Designing an antibody Fv against TusB

The target is the sulfurtransferase complex subunit TusB.

Target sequence: MSNLYLVDKIYGQNGLKIAQSDPDAKVVLIQDGVYLDASALAAKGAKVYAVAPDVERRGLSGKLSGSVEIIDYDQLVDLIVANKVINFA

Starting Fv, numbered sequentially along each chain (H: marks heavy, L: marks light, and target residues have no prefix): VH: QVQLVQSGAEVKKPGASVKVSCKAFGYNFLYGYLHWVRQAPGQGLEWVGWINPYNGYTNYAQKFQGRVTMTRDTSISTAYMELSRLRSDDTAVYYCARLISYLHNEVIWGQGTMVTVSS VL: DIQMTQSPSSVSASVGDRVTIACRASESRSSDLNWYQQRPGKAPQLLIYAASRLASGVPSRFSGSGSGTDFTLTINSLQPEDFATYYCQQDYMGRLTFGGGTKLEIK

Here is the predicted structure of the unmutated complex.
């Protein structure tokens, strides 16, 4: 079961730092976490997701790295159920 | 209800190109990567690459780099895979697949498109 | 790149038998090991995800186990409809890798 790092802005930098040392990491950018730069993780092949409502409400459509996968809330729930959640929100 | 419908079979000569389409129904086409996977007759599954429908970004298997182009048209919820400079060992069934959500029956494969390359 | 080795490449078994299929990854990278069933002439269908979790609608006679580099699919009471080819699949650095497949033949 992979670790799923839920990343918001306040504690999210710590989450990204820890995820860099986890070869099986999945990262979900939520709320203001969508402003954080996860491109180094994505470049290493880590699975990086962003929640579509949070991206769109902030006017960030098209501004995130192309290797960040945009998901809805149903897809987020599926990730949460299938993984071990590590909360940095 | 959720469905991926692919274009029909193609017969091509070596050196030609083929463009396979994959139309999505019953979900928001922009969300989640769309993968392409092929299977030569009697052989296993081979990953070709994915496209991010949200922004058009792609990731190709090294074997296909320089020969494959994946695109999409968001206005008709359709993805495309074009393979150029075809050779006989490109003969395969080509699938598109949505592989992001495993729990709620959102792992969906298209029906496949047979591409035959013969001299 | 991760290589996925499946064994056996084929197996013949009788209805009611217990069948075990192995999948070995060249590196310990992900617990996101998936199993697909492919019936002749059909697209693959998800059977097991996250190494051990049953996909929706999959009968309980199917089970998955393993971690690290070694994974197993087990069918505890083989049925005629289980005649198919089985593939393991892993994601590594954004790339998908499939095992070579195991063809299950039922007598």
């Amino acid at each position: 079961m992979s670790n799923l790092y839920l990343v918001d802005k306040i504690y999210g930098q710590n989450g990204l730092k820890i995820a860099q040392s986890d070869p099986d990491a999945k990262v979900v950018l939520i709320q203001d976490g969508v402003y954080l730069d996860a491109s180094a993780l994505a470049a290493k092949g880590a699975k990086v997701y962003a929640v579509a409502p949070d991206v769109e409400r902030r006017g960030l459509s098209g501004k995130l790295s192309g290797s960040v996968e945009i998901i809805d809330y149903d897809q987020l729930v599926d990730l949460i159920v299938a993984n071990k959640v590590i909360n940095f929100a | 209800q959720v469905q991926l419908v692919q274009s029909g079979a193609e017969v091509k000569k070596p050196g030609a190109s083929v463009k396979v389409s994959c139309k999505a129904f019953g979900y928001n086409f922009l969300y989640g990567y769309l993968h392409w996977v092929r299977q030569a007759p009697g052989q296993g599954l081979e990953w070709v690459g994915w496209i991010n429908p949200y922004n058009g970004y792609t990731n190709y298997a090294q074997k296909f780099q320089g020969r494959v182009t994946m695109t999409r048209d968001t206005s008709i919820s359709t993805a495309y895979m074009e393979l150029s400079r075809l050779r006989s060992d490109d003969t395969a069934v080509y699938y598109c697949a949505r592989l992001i959500s495993y729990l709620h029956n959102e792992v969906i494969w298209g029906q496949g498109t047979m591409v035959t390359v013969s001299s | 790149d991760i290589q996925m080795t499946q064994s056996p490449s084929s197996v013949s078994a009788s209805v009611g038998d217990r069948v075990t299929i192995a999948c070995r990854a060249s590196e310990s990278r992900s617990s996101d090991l998936n199993w697909y069933q492919q019936r002749p002439g059909k697209a693959p269908q998800l059977l097991i995800y996250a190494a051990s979790r049953l996909a929706s609608g999959v009968p309980s006679r199917f089970s998955g186990s393993g971690s690290g580099t070694d994974f197993t699919l087990t069918i505890n009471s083989l049925q005629p409809e289980d005649f198919a080819t089985y593939y393991c699949q892993q994601d590594y650095m954004g790339r998908l890798t499939f095992g070579g497949g195991t063809k299950l033949e039922i007598k």

All structures and binding effects here are computed, not measured.

Step 1. Is the L:S31L variant predicted to gain or lose affinity? Result: It loses a great deal. In CDR-L1, L:Ser31 hydrogen-bonds to the target's Ser2, Asp24 and the backbone of Met1. Leucine has no hydroxyl and probably crowds this polar spot, though the variant cannot be placed reliably. The start remains the running best.

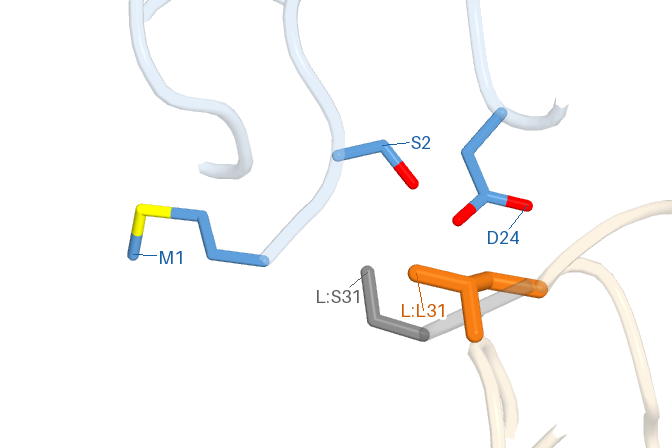
L:S31L beside Met1, Ser2 and Asp24, with the old side chain gray, the new one orange and target residues blue. Throughout, dashed lines are the polar contacts of just the one model drawn; only those that persist from model to model count as bonds in the text.

Step 2. With H:N52H and L:R29Y, would the modelled complex be more or less stable? Result: Less stable. H:Asn52 in CDR-H2 hydrogen-bonds to the backbone of Gly66 and Val68, while L:Arg29 only grazes Pro23 and Asp24. Losing the asparagine's bonds is a plausible cause, but the swaps come together and yield no dependable structure.

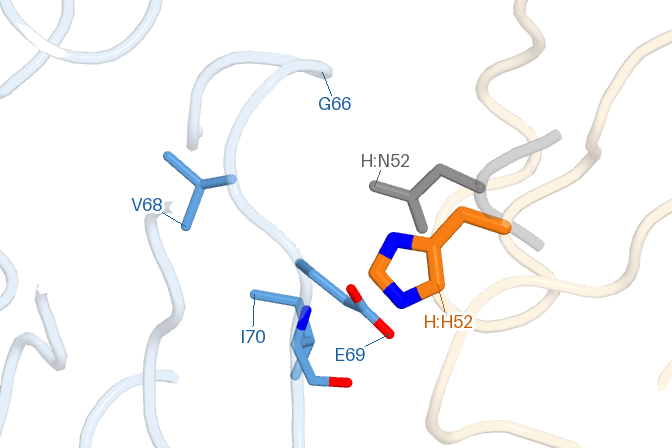
H:N52H with target Gly66, Val68, Glu69 and Ile70.

Step 3. Do L:S30K and L:A50W improve predicted binding? Result: No, it is far worse. L:Ser30 hydrogen-bonds to Asp24, and L:Ala50 in CDR-L2 brushes Ala82. Both replacements are much larger and either might fit poorly, but the variant's position is too uncertain to tell.

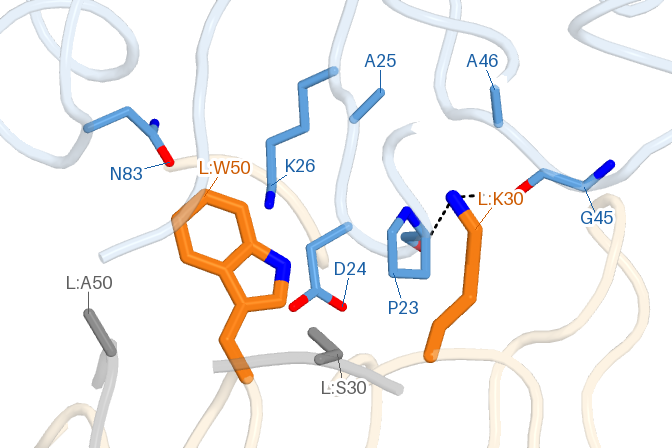
L:S30K and L:A50W with target residues including Asp24, Lys26 and Asn83.

Step 4. Does H:L103D weaken the computed interaction? Result: No, it is essentially unaffected. H:Leu103 in CDR-H3 rests against Asp78 and Val81 on a target helix. Aspartate gives up that packing and puts a negative charge near Asp78. Some contacts elsewhere also go, but H:Tyr102 now meets Gln75, which may partly compensate. The swap is not kept.

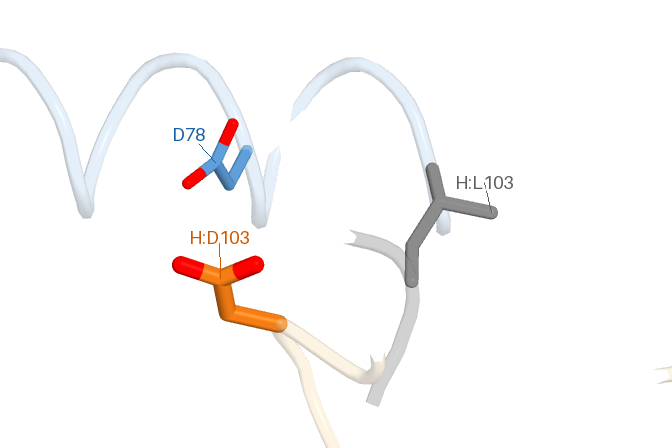
H:L103D near target Asp78, with the old binder laid onto the new pose.

Step 5. Should we expect L:S31I to gain or lose affinity? Result: A large loss is predicted, with no trustworthy binding arrangement. Like leucine, isoleucine cannot reproduce serine's side-chain hydrogen bonds around Ser2 and Asp24. Together, the two variants suggest a need for something small and polar.

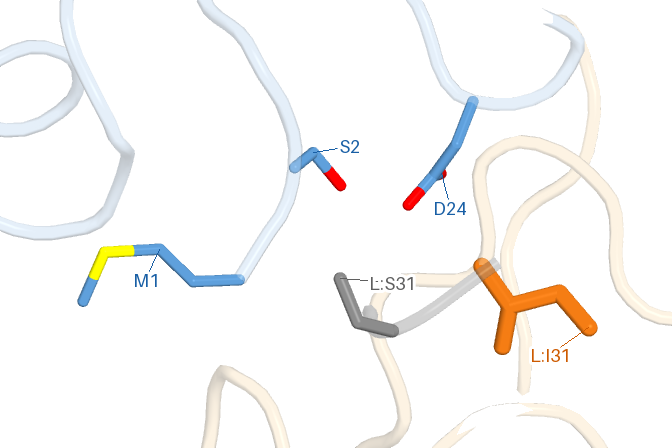
L:S31I laid onto the earlier design's pose, beside target Met1, Ser2 and Asp24.

Step 6. If H:G32R went in, would the modelled complex be more or less stable? Result: Much less stable. H:Gly32 in CDR-H1 hydrogen-bonds, backbone to backbone, with Ile70 on a target strand. So close an approach probably leaves no room for arginine, and the variant finds no convincing fit.

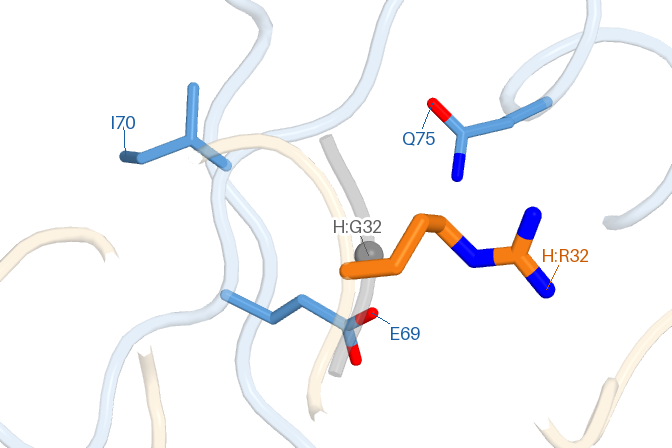
H:G32R with target Glu69, Ile70 and Gln75.

Step 7. Are H:S101R and L:R53F predicted to make the Fv bind better? Result: No, it binds worse. H:Ser101 in CDR-H3 lightly contacts Gln75 and Asp78, and L:Arg53 in CDR-L2 skims Met1, Val81 and Ala82. These faint contacts do not explain the loss, and the variant's placement is unreliable.

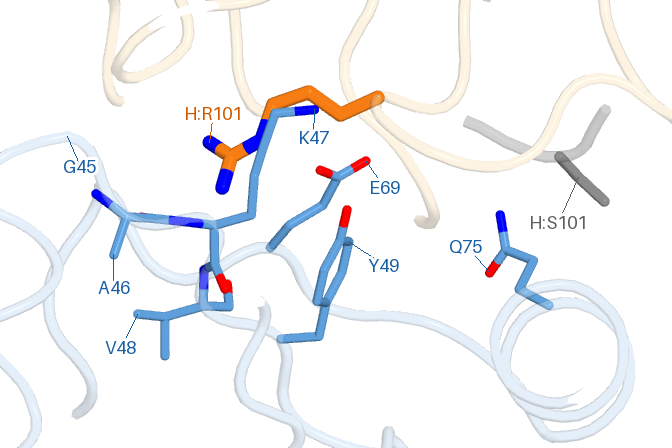
H:S101R laid onto the earlier design's pose, with target residues including Lys47, Tyr49, Glu69 and Gln75.

Step 8. Does H:N55H weaken the predicted interaction? Result: Yes, greatly. H:Asn55 in CDR-H2 just reaches the target loop at Leu64, Ser65 and Gly66. A ring may fit there less easily than a compact amide, although no reliable structure confirms this.

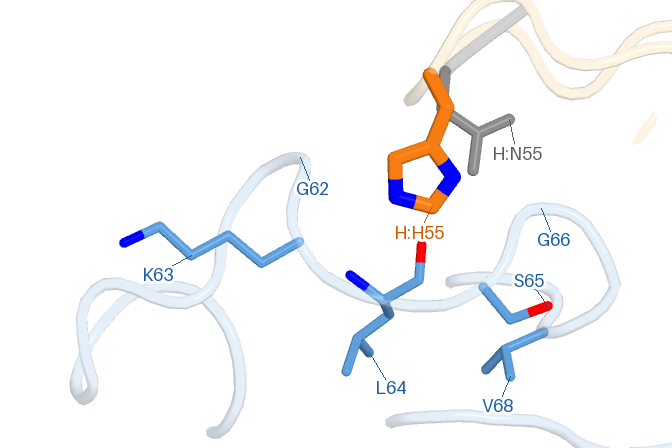
H:N55H with target Gly62 through Gly66 and Val68.

Step 9. Does a variant with H:N55Y and L:D91Y gain or lose computed affinity? Result: It loses heavily. Another ring replaces H:Asn55, while L:Asp91 in CDR-L3 gives up the charge behind its salt bridge with Lys47. Either swap could contribute, and the bound arrangement is unresolved.

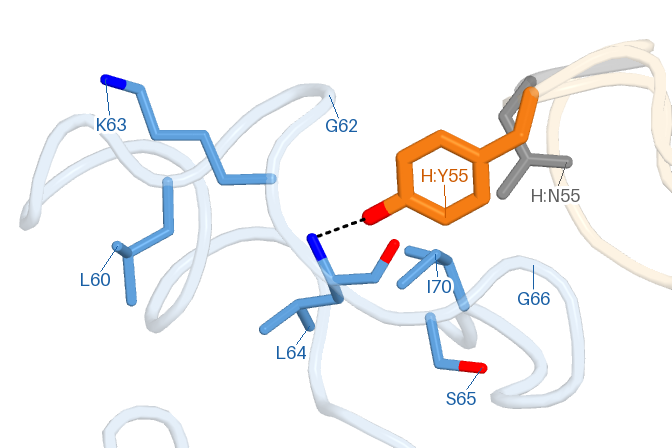
H:N55Y with target Leu60, Gly62 through Gly66, and Ile70.

Step 10. With H:Y57G, would the modelled complex be more or less stable? Result: More stable. H:Tyr57 in CDR-H2 lies against Gly66 and Ser67, whereas glycine hardly reaches Gly66. However, H:Trp50 now packs against Gly66, and H:Tyr33 and H:Asn55 gain hydrogen bonds to the backbone of Gly66 and Leu64, respectively. Removing the ring seems to let these neighbours settle onto the loop. This becomes the running best.

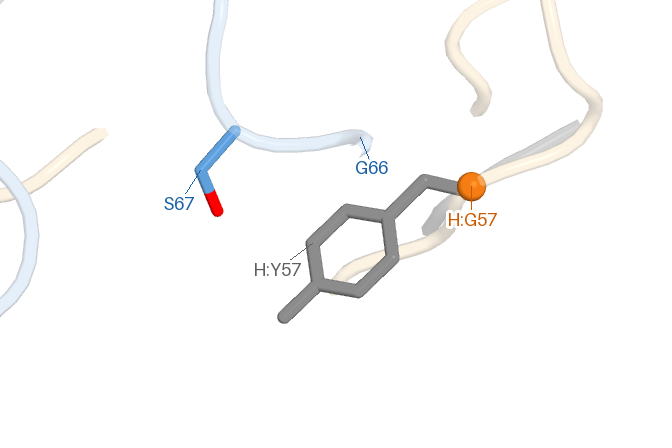
H:Y57G with target Gly66 and Ser67.

Step 11. Does H:Y33L improve predicted binding? Result: No, it stays about the same. In CDR-H1, leucine loses tyrosine's hydrogen bonds to the Gly66 and Ser67 backbone, but still packs against Glu69 and bonds to it through its own backbone. New CDR-H3 contacts with Asp74, Asp78 and Val81 may offset losses at H:Trp50 and H:Asn55. The running best is unchanged.

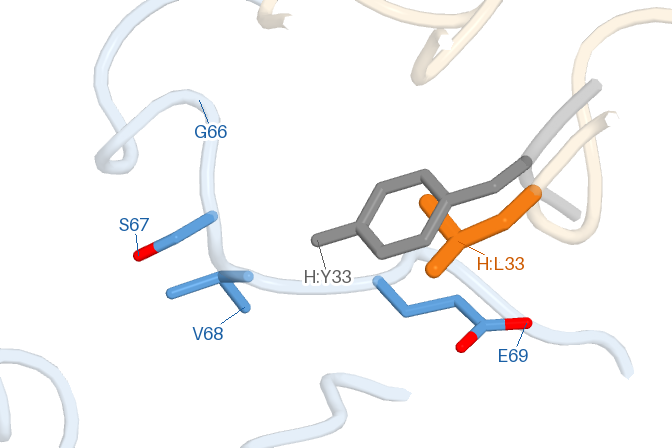
H:Y33L with target Gly66 through Glu69.

Step 12. Does L:R29H weaken the computed interaction? Result: No, it is essentially unaffected. Arginine and histidine both merely skirt Pro23 and Asp24, so this CDR-L1 position appears peripheral. The swap is left out.

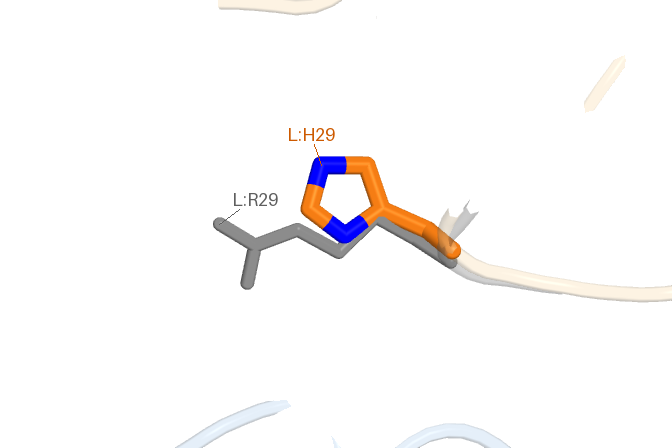
L:R29H, with no target residue close enough to draw.

Step 13. Do H:Y31K and L:D91Y raise or lower predicted affinity? Result: They lower it. H:Lys31 in CDR-H1 keeps tyrosine's packing against Ala52, Ile70 and Asp72 and adds Ile71. L:Tyr91 still touches Lys47 but cannot form the salt bridge. That lost charge pairing is a plausible cause, though neither swap is tested alone.

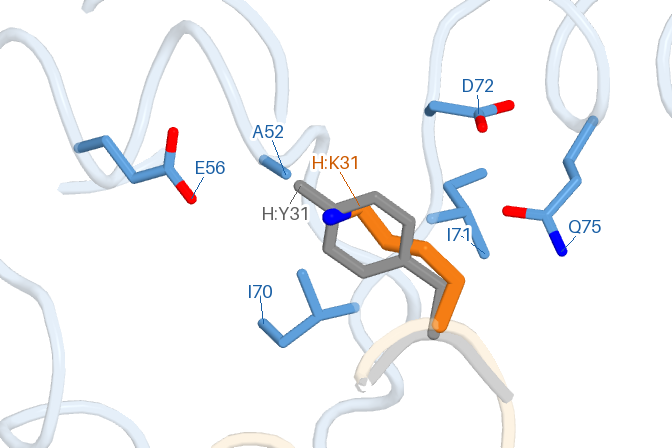
H:Y31K with target residues including Ala52, Ile70, Ile71 and Asp72.

Step 14. If H:G32E went in, would the modelled complex be more or less stable? Result: Far less stable. In the running best, H:Gly32 only lightly touches Glu69 and Ile70, yet glutamate leaves no credible fit. Repulsion from Glu69 is possible, but arginine's similar result points more toward size or backbone shape.

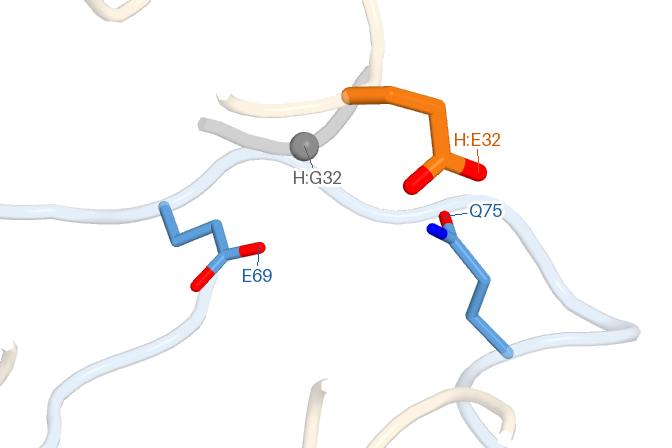
H:G32E laid onto the earlier design's pose, beside target Glu69 and Gln75.

Step 15. Is H:Y102F expected to make the Fv bind better? Result: No, about the same. H:Tyr102 in CDR-H3 packs against Tyr49, Asp78 and Leu79. Phenylalanine instead hydrogen-bonds to Asp78 through its own backbone, while H:Tyr54 gains packing against Glu56. The changes seem to balance, and tyrosine stays.

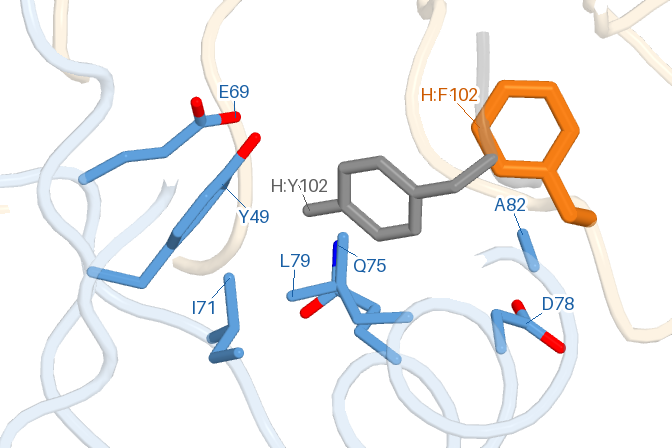
H:Y102F with target residues including Tyr49, Glu69, Asp78 and Leu79.

Step 16. Does L:L96W weaken the predicted interaction? Result: No, it tightens greatly. Neither residue at this CDR-L3 position makes lasting contact with the target. Elsewhere, H:Tyr102 gains a hydrogen bond to Glu69, H:Tyr33 bonds to that residue's backbone and H:Trp50 packs against Ser67, while L:Arg53 loses its bond to the Val81 backbone. Tryptophan may act indirectly by bracing the heavy-chain loops. It joins H:Y57G in the running best.

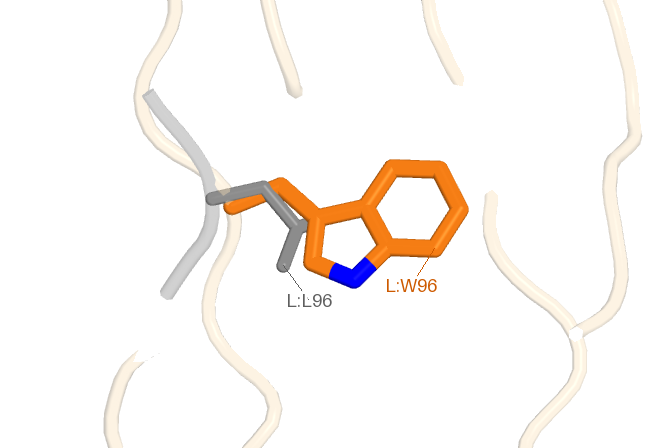
L:L96W, with no target residue near enough to show.

Step 17. Does a variant with H:Y33F and L:M93S gain or lose computed affinity? Result: It gains affinity. H:Phe33 gives up tyrosine's hydrogen bonds and lies along Ser67, Val68 and Glu69. In CDR-L3, L:Ser93 keeps methionine's packing against Gly45 and adds hydrogen bonds to the backbone of Ala42, Gly45 and Ala46. A small hydroxyl plausibly suits that stretch of backbone, but neither swap can take sole credit. Both are kept.

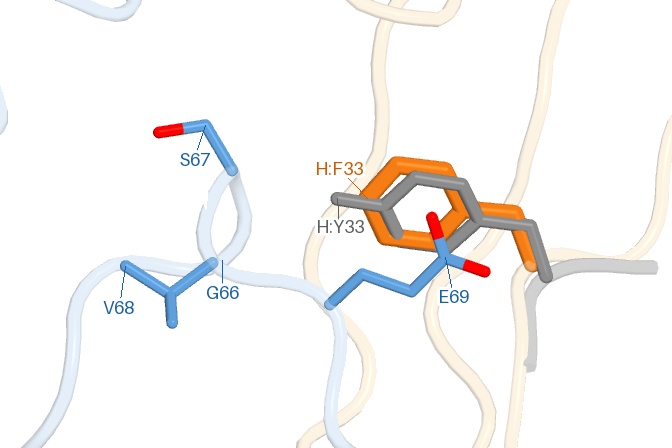
H:Y33F with target Gly66 through Glu69.

The overall best carries H:Y33F, H:Y57G, L:M93S and L:L96W, and is predicted to bind far better than the start, with a confidently modelled interface.

Final sequence: VH: QVQLVQSGAEVKKPGASVKVSCKAFGYNFLYGFLHWVRQAPGQGLEWVGWINPYNGGTNYAQKFQGRVTMTRDTSISTAYMELSRLRSDDTAVYYCARLISYLHNEVIWGQGTMVTVSS VL: DIQMTQSPSSVSASVGDRVTIACRASESRSSDLNWYQQRPGKAPQLLIYAASRLASGVPSRFSGSGSGTDFTLTINSLQPEDFATYYCQQDYSGRWTFGGGTKLEIK

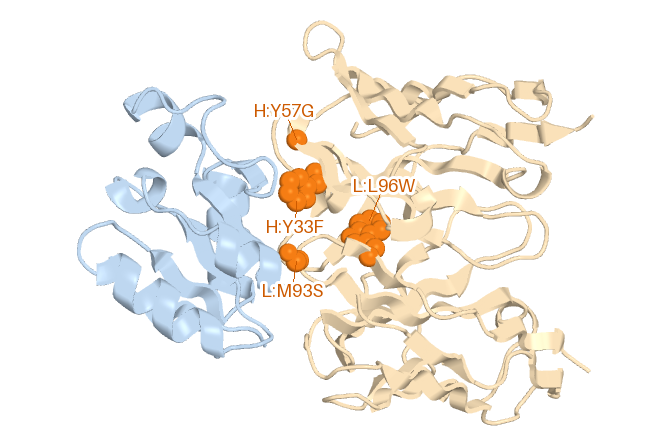
The final complex, with TusB pale blue, the Fv pale orange and side chains that differ from the start as orange spheres.

What does TusB want from a binder? The predictions favor small or polar residues that reach its backbone: H:Gly32 at Ile70, H:Asn52 and H:Asn55 along Leu64 to Val68, and L:Ser93 around Gly45. They also favor L:Ser30 and L:Ser31 beside Asp24, and the acidic L:Asp32 and L:Asp91 facing the patch formed by Lys26 and Lys47. Aromatic packing comes from H:Tyr31, H:Phe33, H:Trp50, H:Tyr54 and H:Tyr102, apparently helped by a minimal H:Gly57 and a bulky L:Trp96.

The same predictions argue against branched hydrophobic side chains at L:31, long charged ones at H:32 and rings at H:55. Less certainly, because the evidence comes from paired swaps, they discourage replacing H:Asn52 or giving up the salt bridge at L:Asp91.